# Shaping a nanobody against ribonuclease VapC

The target is ribonuclease VapC from a Candidatus Woesearchaeota archaeon, and the binder is a nanobody (VHH).

Target sequence: MKQTDIKCLDSSVWLAYFLEESIEAKKIIEGDDIIVISTLSLFEIKKRILLMKKDPLPALQFAKQRSKILAPGQIITEKAAEISVENKLGAIDSLIYATAEFSKAELITGDNDFRGLQNVKIIA

Starting nanobody: QVQLVESGGGLVQAGGSLRLSCAASGSISSFAWAGWYRQAPGKQRELVAAIIREVNINYADSVKGRFTLSRDNAKNTVYLQMNSLKPEDTAVYYCNVMSGLGYWGQGTQVTVSS

Predicted complex (target, then binder):
């Protein structure tokens, strides 16, 4: 019995969806998978849209309503430090990966920095 | 390109009802999200009600039980039925659909007098 219909999407995937730049992001977000989002990805989405001089409210509300929201607690944060050292990942990427791992989710990302890590799908 | 036409606003006495409509032109496959937002003078725009993928409707706490969001996909139209209106519901109401970081309507004024 398959249990892994949980996807964690980072900000790169969400932004590609909102900008209509990725058919694969569209399929996942508009499909039936359970989606997890880190509050750190909400930060990155809001920051990027503000830098574009646009109103981030609809995109943030969509992402929040579509997703189960998870903030890093102690377990995720300490695990992310190990992941960062072991894989030479930056702090934010390590926290996002640890969030996906904690949720038993496949990480969906457009960021090649995650290449080679388990349970990651990199989309163009 | 998507265009939005909002209608149904106006002046109403407290306790009354209004029905807002937002008709969208363009491909319906671009509208995975539709919702209503409002902005009172001097305040930030806030969510009133939104629907994604036809099934998930989220209401602001201040309007639950009084406002009903519905969607007619055949007409590319989103409705907001507003009942038991209060003076604090006075605001410009904006329709939004998600396509290319979202499109906004021009807004429609709702004024609720005591």
């Amino acid at each position: 019995m398959k249990q892994t219909d949980i996807k964690c999407l980072d900000s790169s995937v969400w932004l590609a969806y909102f900008l209509e730049e990725s058919i694969e992001a569209k399929k996942i977000i508009e499909g039936d998978d359970i989606i997890v989002i880190s509050t750190l990805s909400l930060f990155e989405i809001k920051k990027r849209i503000l830098l574009m001089k646009k109103d981030p409210l609809p995109a943030l509300q969509f992402a929040k309503q579509r997703s189960k929201i998870l903030a890093p607690g102690q377990i995720i944060t300490e695990k992310a430090a190990e992941i960062s050292v072991e894989n030479k990942l930056g702090a934010i990427d390590s926290l996002i990966y640890a969030t996906a791992e904690f949720s038993k989710a496949e990480l969906i990302t457009g960021d090649n920095d995650f290449r080679g890590l388990q349970n990651v799908k990199i989309i163009a | 390109q998507v265009q939005l036409v909002e209608s149904g606003g106006g002046l109403v006495q407290a306790g009354g009802s209004l029905r807002l409509s937002c008709a969208a032109s363009g491909s319906i496959s671009s509208f995975a999200w539709a919702g209503w937002y409002r902005q009172a003078p001097g305040k930030q725009r806030e969510l009133v009600a939104a629907i994604i993928r036809e099934v998930n409707i989220n209401y602001a706490d201040s309007v639950k039980g009084r406002f009903t969001l519905s969607r007619d996909n055949a007409k590319n139209t989103v409705y907001l039925q507003m009942n038991s209106l209060k003076p604090e519901d006075t605001a410009v109401y904006y329709c939004n659909v998600m396509s290319g970081l979202g499109y906004w309507g021009q807004g429609t004024q709702v004024t609720v007098s005591s």

The target's site is mostly helical. Its hydrophobic residues include Phe18, Leu19, Ile49, Leu57, Pro58 and Phe62, and its polar ones include Glu20, Glu30, Gln61, Gln65 and Arg66. All structures and binding effects here are computed, not measured.

Numbering is sequential along each chain rather than by an antibody scheme. Each round mutates the nanobody, building on the best design so far and comparing against it.

## CDR3 and its neighboring loops

Is Ile57→Met/Gly100→Ser/Leu101→Arg predicted to improve or worsen binding?

Worsen it. In CDR3, Leu101 originally rests against target Phe18, Leu19, Ile49 and Lys54, and the Gly100 backbone hydrogen-bonds to target Glu20. CDR2's Ile57 has no lasting contact. The variant cannot be placed reliably, but charged arginine plausibly suits this greasy patch poorly.

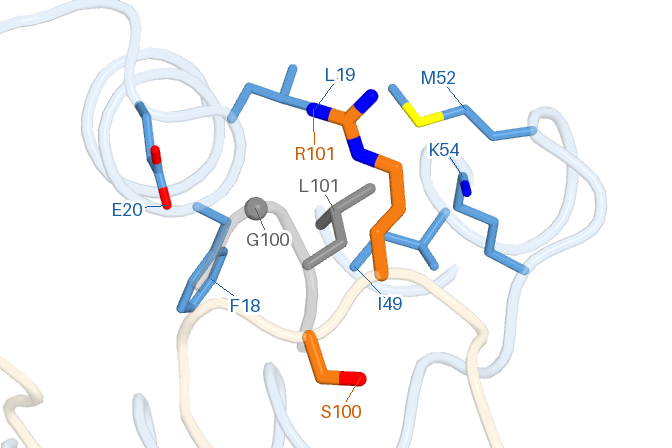
Leu101→Arg/Gly100→Ser is overlaid on the earlier pose, with old side chains gray, new ones orange, and target residues such as Phe18 and Glu20 blue. Only one of the repeated predictions is pictured each time, with dashes for its possible hydrogen bonds; only those that persist from model to model count as bonds in the text.

Should Ser99→Ala/Leu101→Arg make modelled binding stronger or weaker?

Weaker. Alanine lacks the hydroxyl with which Ser99 can bond to target Glu20, and arginine again replaces the hydrophobic leucine. The new pose is uncertain, so the recurring arginine remains only a suspect.

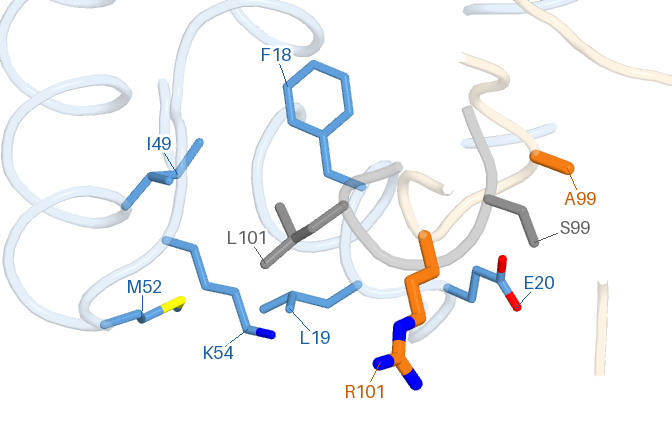
Leu101→Arg/Ser99→Ala is overlaid on the earlier pose near target Phe18, Leu19 and Glu20.

Does Trp33→Asp/Arg53→Asn/Asn56→Ser/Asn96→Trp improve predicted binding, or is it a liability?

It's a large liability. CDR1's Trp33 starts against target Gln61, Phe62 and Gln65. CDR2's Arg53 bonds to the target's Gly31 backbone and forms a salt bridge with its Asp32. Binder Asn56 and Asn96 meet target Gln65 and Pro58, respectively. No dependable pose emerges, perhaps because aromatic packing and a charge pair go together.

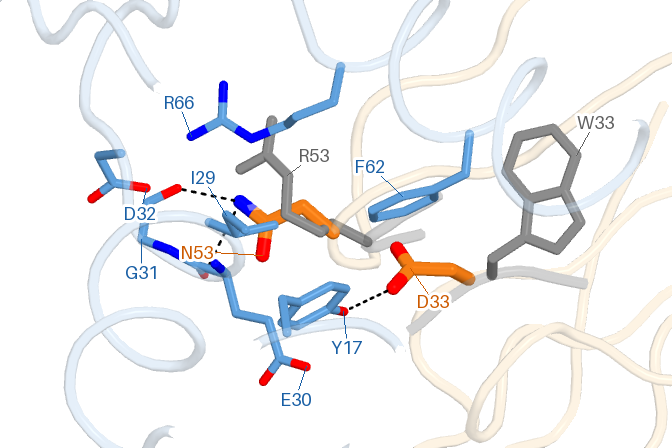
Arg53→Asn/Trp33→Asp is shown with target Gly31, Asp32 and Phe62.

Can you tell whether Leu101→Phe improves or worsens computed binding?

Neither; it looks neutral, so leucine stays. The ring keeps leucine's packing partners and adds target Met52. However, the backbone bond to target Phe18 disappears and binder Met98 leaves target Ala59, so gains and losses may cancel.

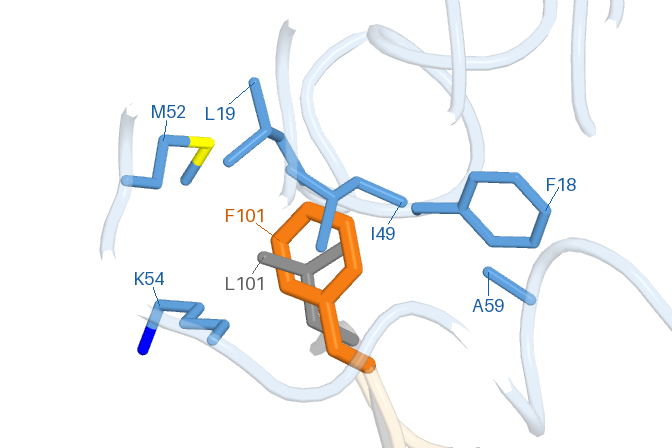
Leu101→Phe is shown among target Phe18, Ile49 and Met52.

## CDR2, CDR1 and the surface around target Gln65

Is Val55→Lys/Asn56→Asp expected to give stronger or weaker binding?

Stronger, and both mutations carry forward. Val55 has no steady partner, whereas lysine forms a salt bridge with target Asp32. Position 56 keeps its backbone bond to target Gln65, and binder Ala50 gains one, although binder Leu101 stops packing against target Phe18. The charge pair may explain the gain, but neither mutation is tested alone.

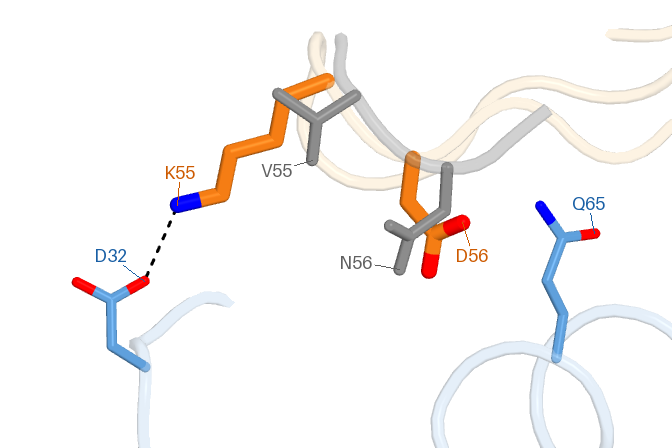
Asn56→Asp/Val55→Lys appears beside target Asp32 and Gln65.

Does Trp33→Tyr help modelled binding, or is it a liability?

It helps, and tyrosine is kept. Both rings lie against target Gln61 and Phe62, so the contacts do not explain the advantage.

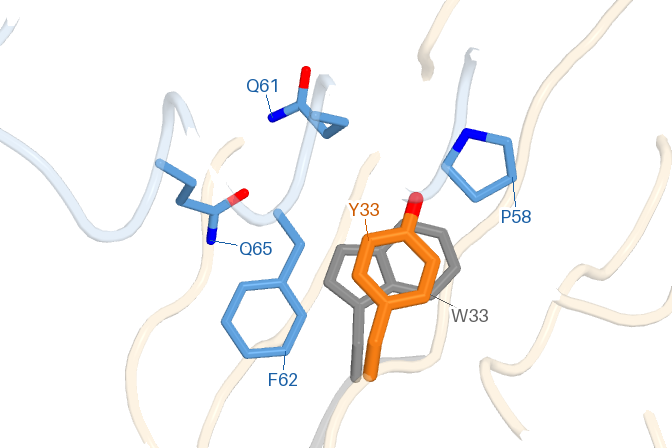
Trp33→Tyr appears with target Gln61, Phe62 and Gln65.

Does Ile52→Trp/Arg53→Gln/Asp56→Asn/Asn96→Tyr improve or worsen predicted binding?

It worsens it greatly, and the pose shifts. Ile52 lies against target Phe62, Gln65 and Arg66, whereas the bulkier tryptophan meets Glu30 and Phe62. Neutral Gln53 bonds to the target's Glu30 backbone instead of its Gly31 and loses the salt bridge. Position 56 releases target Gln65. Tyr96 gains a bond to the target's Pro58 backbone, apparently too little to offset the disturbance in CDR2.

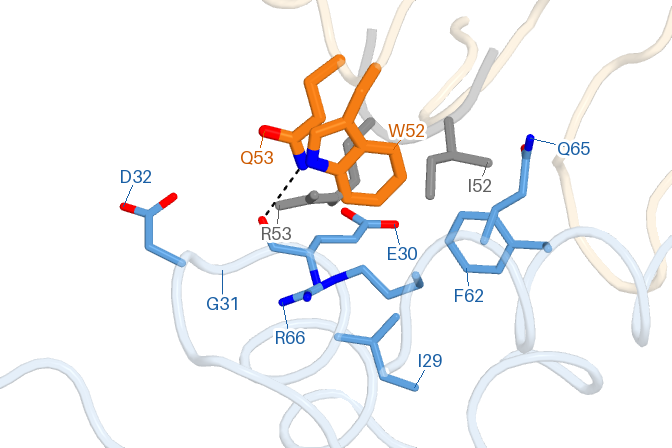
Ile52→Trp/Arg53→Gln is drawn with target Glu30, Asp32, Phe62 and Arg66.

Which word fits the computed binding of Ile51→Tyr/Ile52→Pro: stronger or weaker?

Weaker, by far. Ile51 only grazes target Gln65, but Ile52 covers target Phe62, Gln65 and Arg66. Proline restricts the backbone and may distort CDR2, though there is no trustworthy pose to confirm this.

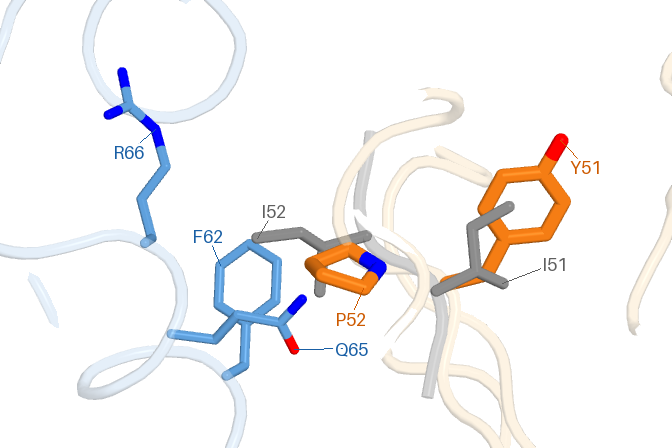
Ile52→Pro/Ile51→Tyr is drawn with target Phe62, Gln65 and Arg66.

## The patches around target Phe18 and Phe62

Is Ile52→Leu/Gly100→Asp/Leu101→Val a predicted improvement or a liability?

An improvement, and all three carry forward. Leu52 keeps isoleucine's partners. Asp100 gives up the backbone bond to target Glu20 and brushes target Lys54, while the smaller Val101 settles against target Phe18 and Ile49. Framework Tyr37 gains target Pro58, and binder Lys55 loses its salt bridge. These mixed changes reveal no clear cause.

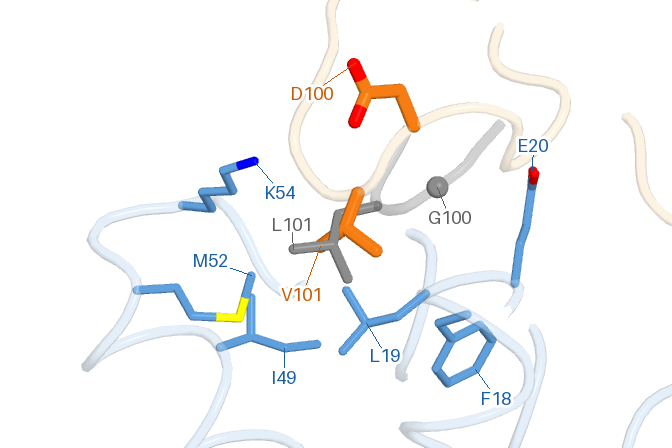
Leu101→Val/Gly100→Asp is shown near target Phe18, Glu20, Ile49 and Lys54.

Would you expect Tyr33→Phe/Leu52→Ile/Arg53→Asn/Val101→Leu to improve or worsen modelled binding?

It worsens it sharply. Positions 33, 52 and 101 keep or extend their packing, although binder Tyr37 leaves target Pro58. Short, neutral Asn53 loses both the bond to target Gly31 and the bridge to target Asp32, making it the likeliest cause.

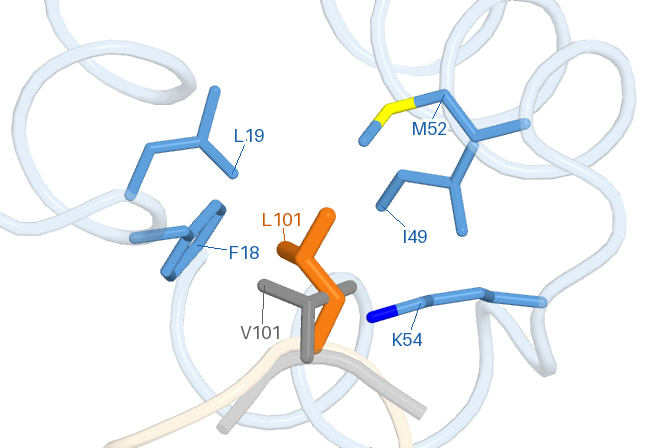
Val101→Leu is shown among target Phe18, Leu19, Ile49 and Met52.

With Val101→Phe, is predicted binding stronger or weaker?

Weaker. The ring reaches beyond target Phe18 and Ile49 to Leu15, Leu19 and Met52. New polar links also appear, including a salt bridge from framework Arg45 to target Asp55. The contacts do not account for the decline, a reminder that more contact need not mean a better design.

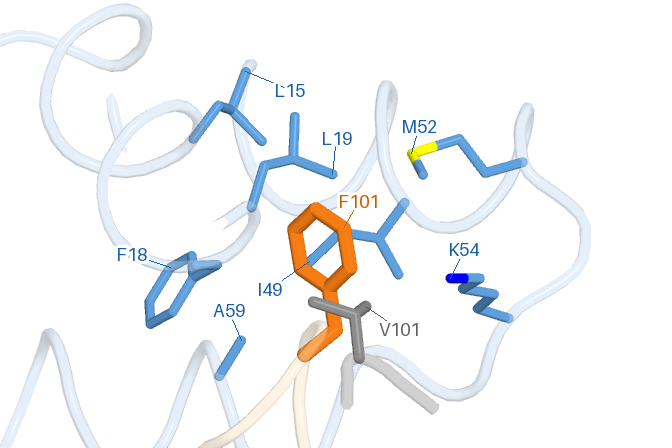
Val101→Phe appears among target Leu15, Phe18, Leu19 and Ile49.

## The interface rim and the loops beside it

Does Ser30→Asn/Arg53→Asn/Ser99→Asn/Gly102→His benefit computed binding, or is it a liability?

It's a severe liability. Binder Ser30, Ser99 and Gly102 only skim the target, while Arg53 engages target Gly31 and Asp32. Losing arginine is again a plausible cause, but the variant's placement is unresolved.

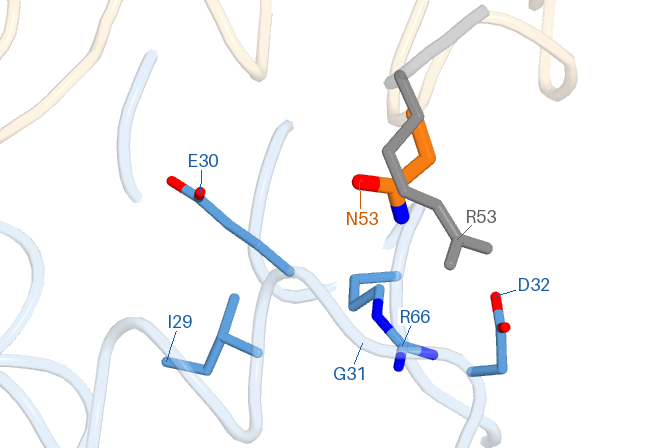
Arg53→Asn is overlaid on the earlier pose beside target Gly31, Asp32 and Arg66.

Is Tyr33→Leu/Asn58→Leu/Ser99→Gln/Gly102→Asp predicted to improve or worsen binding?

Worsen it, substantially. The mutations remove a ring from target Phe62, replace a polar neighbor of target Gln65, lengthen a side chain near target Glu20 and put an acid near target Lys54 and Asp55. Without a reliable pose, any of these could contribute.

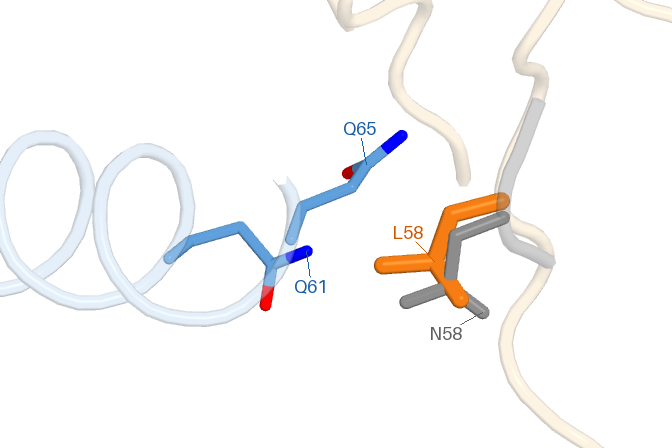
Asn58→Leu is overlaid on the earlier pose beside target Gln61 and Gln65.

Is modelled binding stronger or weaker after Leu52→Pro/Asp56→Gly/Ser99→Glu/Gly102→Asn?

Much weaker, with no convincing pose. Rigid proline and flexible glycine may unsettle the CDR2 stretch that holds target Gln65. Glutamate at 99 might also repel nearby target Glu20.

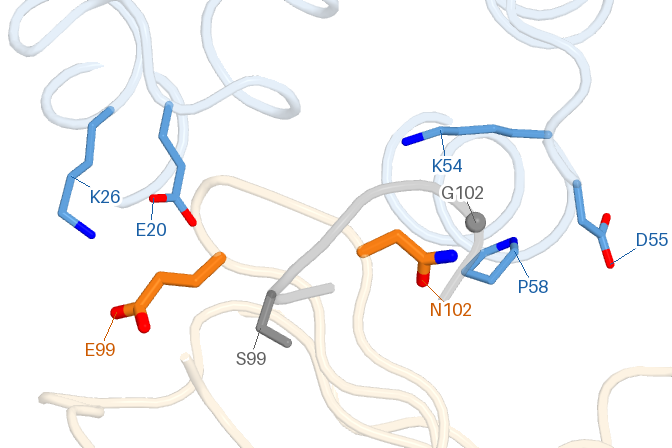
Gly102→Asn/Ser99→Glu is overlaid on the earlier pose near target Glu20, Lys54 and Asp55.

## The CDR3 tip, CDR1 and CDR2

Does Ala32→Pro/Ala34→Met/Asp100→Gly/Val101→Phe improve predicted binding, or is it a liability?

It improves it, and all four are kept. Pro32 retains target Glu30 and adds Phe62, while Met34 makes no steady contact. Between them, binder Tyr33 gains hydrogen bonds to the target's Gln65 and Gln61 backbone. Phe101 spreads across target Phe18, Leu19, Ile49, Met52 and Lys54, though framework Trp104 loses target Asp55. Since Val101→Phe alone is unfavorable, the gain seems to depend on the restored glycine or the altered CDR1.

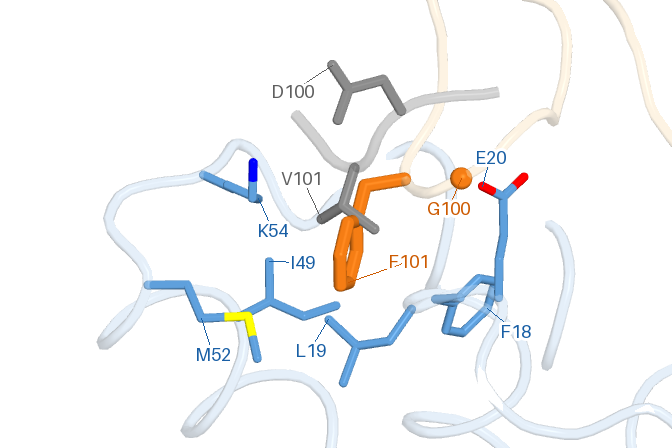
Val101→Phe/Asp100→Gly is drawn with target Phe18, Glu20, Ile49 and Met52.

Can you tell whether Leu52→Gln/Asn58→Asp/Gly100→Leu/Phe101→Val improves or worsens computed binding?

It worsens it greatly. Polar glutamine replaces the leucine against target Phe62, a charge arrives beside target Gln65, and CDR3 bulk moves from position 101 to 100. Both hydrophobic patches may suffer, but the pose is too uncertain to tell.

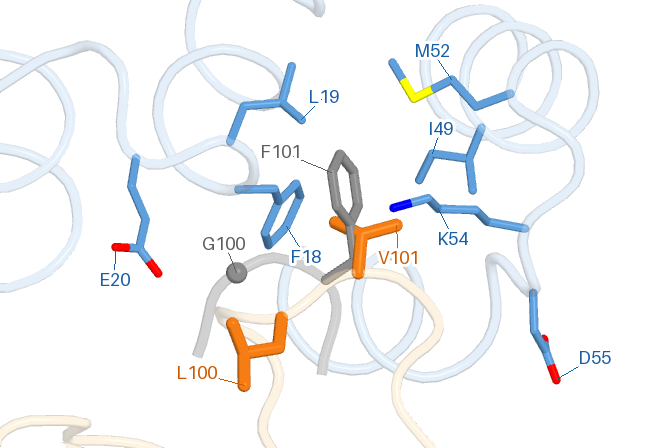
Phe101→Val/Gly100→Leu is drawn with target Phe18, Leu19, Glu20 and Ile49.

Should Leu52→Asp/Arg53→Tyr/Met98→Ala/Phe101→Tyr make predicted binding stronger or weaker?

Far weaker. CDR3's Met98 spans target Phe18, Pro58 and Phe62, a reach alanine lacks. The other mutations add polarity at two hydrophobic contacts and remove the arginine bonded to target Gly31. No reliable pose separates these effects.

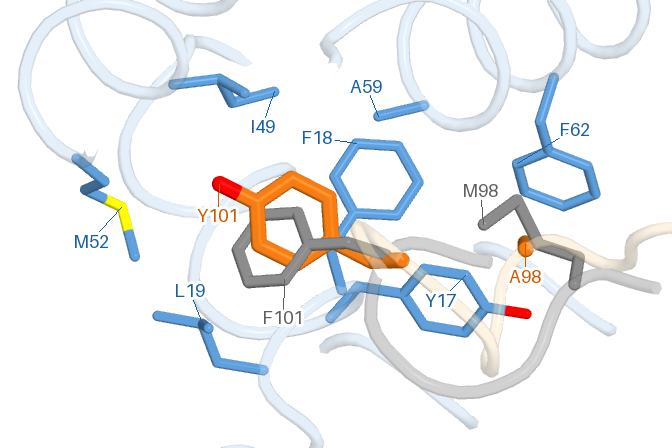
Phe101→Tyr/Met98→Ala is shown with target Phe18, Ile49 and Phe62.

Is Gly100→Ile an asset or a liability for modelled binding?

A large liability. Glycine only brushes target Phe18 and Glu20. Isoleucine presses against that glutamate, and neighboring binder Phe101 loses target Phe18 and Ile49. The branched side chain seems to pull the ring out of position.

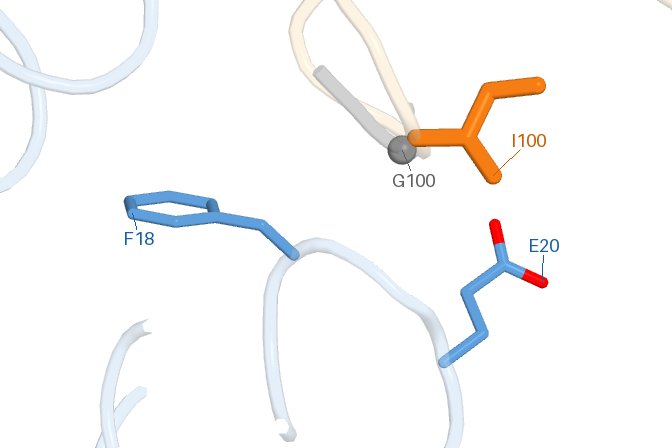
Gly100→Ile is shown beside target Phe18 and Glu20.

Does Ile51→Phe/Arg53→Asn/Asp56→Trp improve or worsen predicted binding?

It worsens it markedly. Phe51 finds no steady partner, Asn53 loses the bond to target Gly31, and Trp56 loses the one to target Gln65. The disturbance appears to spread to CDR1, where Pro32 leaves target Glu30 and Phe62, and Tyr33 drops its bond to target Gln61.

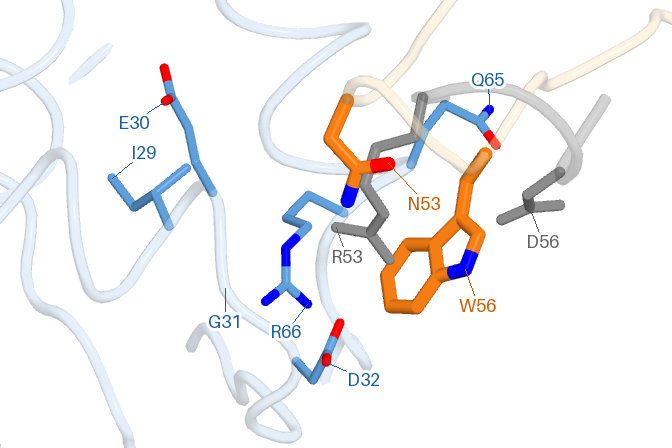
Arg53→Asn/Asp56→Trp appears with target Glu30, Gly31, Gln65 and Arg66.

## The whole interface

The best design overall carries Ala32→Pro/Trp33→Tyr/Ala34→Met/Ile52→Leu/Val55→Lys/Asn56→Asp/Leu101→Phe. It is predicted to bind far better than the start, with a confidently modelled interface.

Final nanobody: QVQLVESGGGLVQAGGSLRLSCAASGSISSFPYMGWYRQAPGKQRELVAAILREKDINYADSVKGRFTLSRDNAKNTVYLQMNSLKPEDTAVYYCNVMSGFGYWGQGTQVTVSS

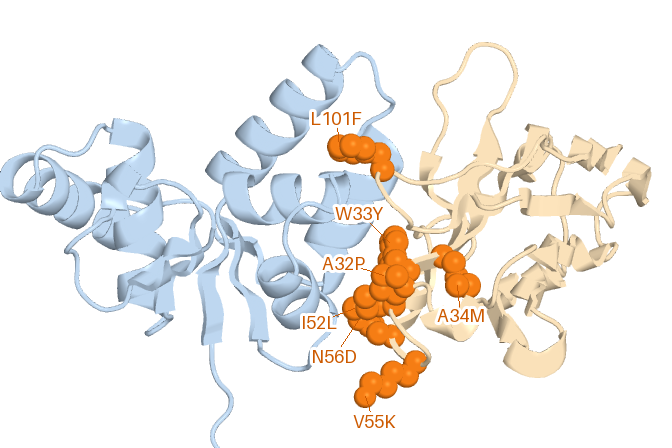
The final complex shows the target in pale blue and the binder in pale orange, with side chains that differ from the start as orange spheres.

The predictions favor hydrophobic packing around target Phe18 and Phe62, bordered by hydrogen bonds. Near target Phe62, they prefer tyrosine to tryptophan at binder position 33, and an aliphatic leucine or isoleucine at 52. Binder Pro32 adds packing, and binder Met98 links the two patches. The backbones of binder Ala50 and Asp56 hold target Gln65, while framework Tyr37, Arg45 and Trp104 cover target Leu57 and Pro58.

They also favor keeping binder Arg53, which reaches the target's Gly31 backbone. Every variant that replaces it fares far worse, although it is never mutated alone and its salt bridge is absent from the final model. Binder position 101 suits a hydrophobic side chain whose best size depends on context, with phenylalanine beside Gly100 in the best design.

The clearest thing to avoid is isoleucine at binder position 100. Combined mutations also argue, less directly, against arginine at 101, nonaromatic residues at 33, and proline, tryptophan or polar residues at 52.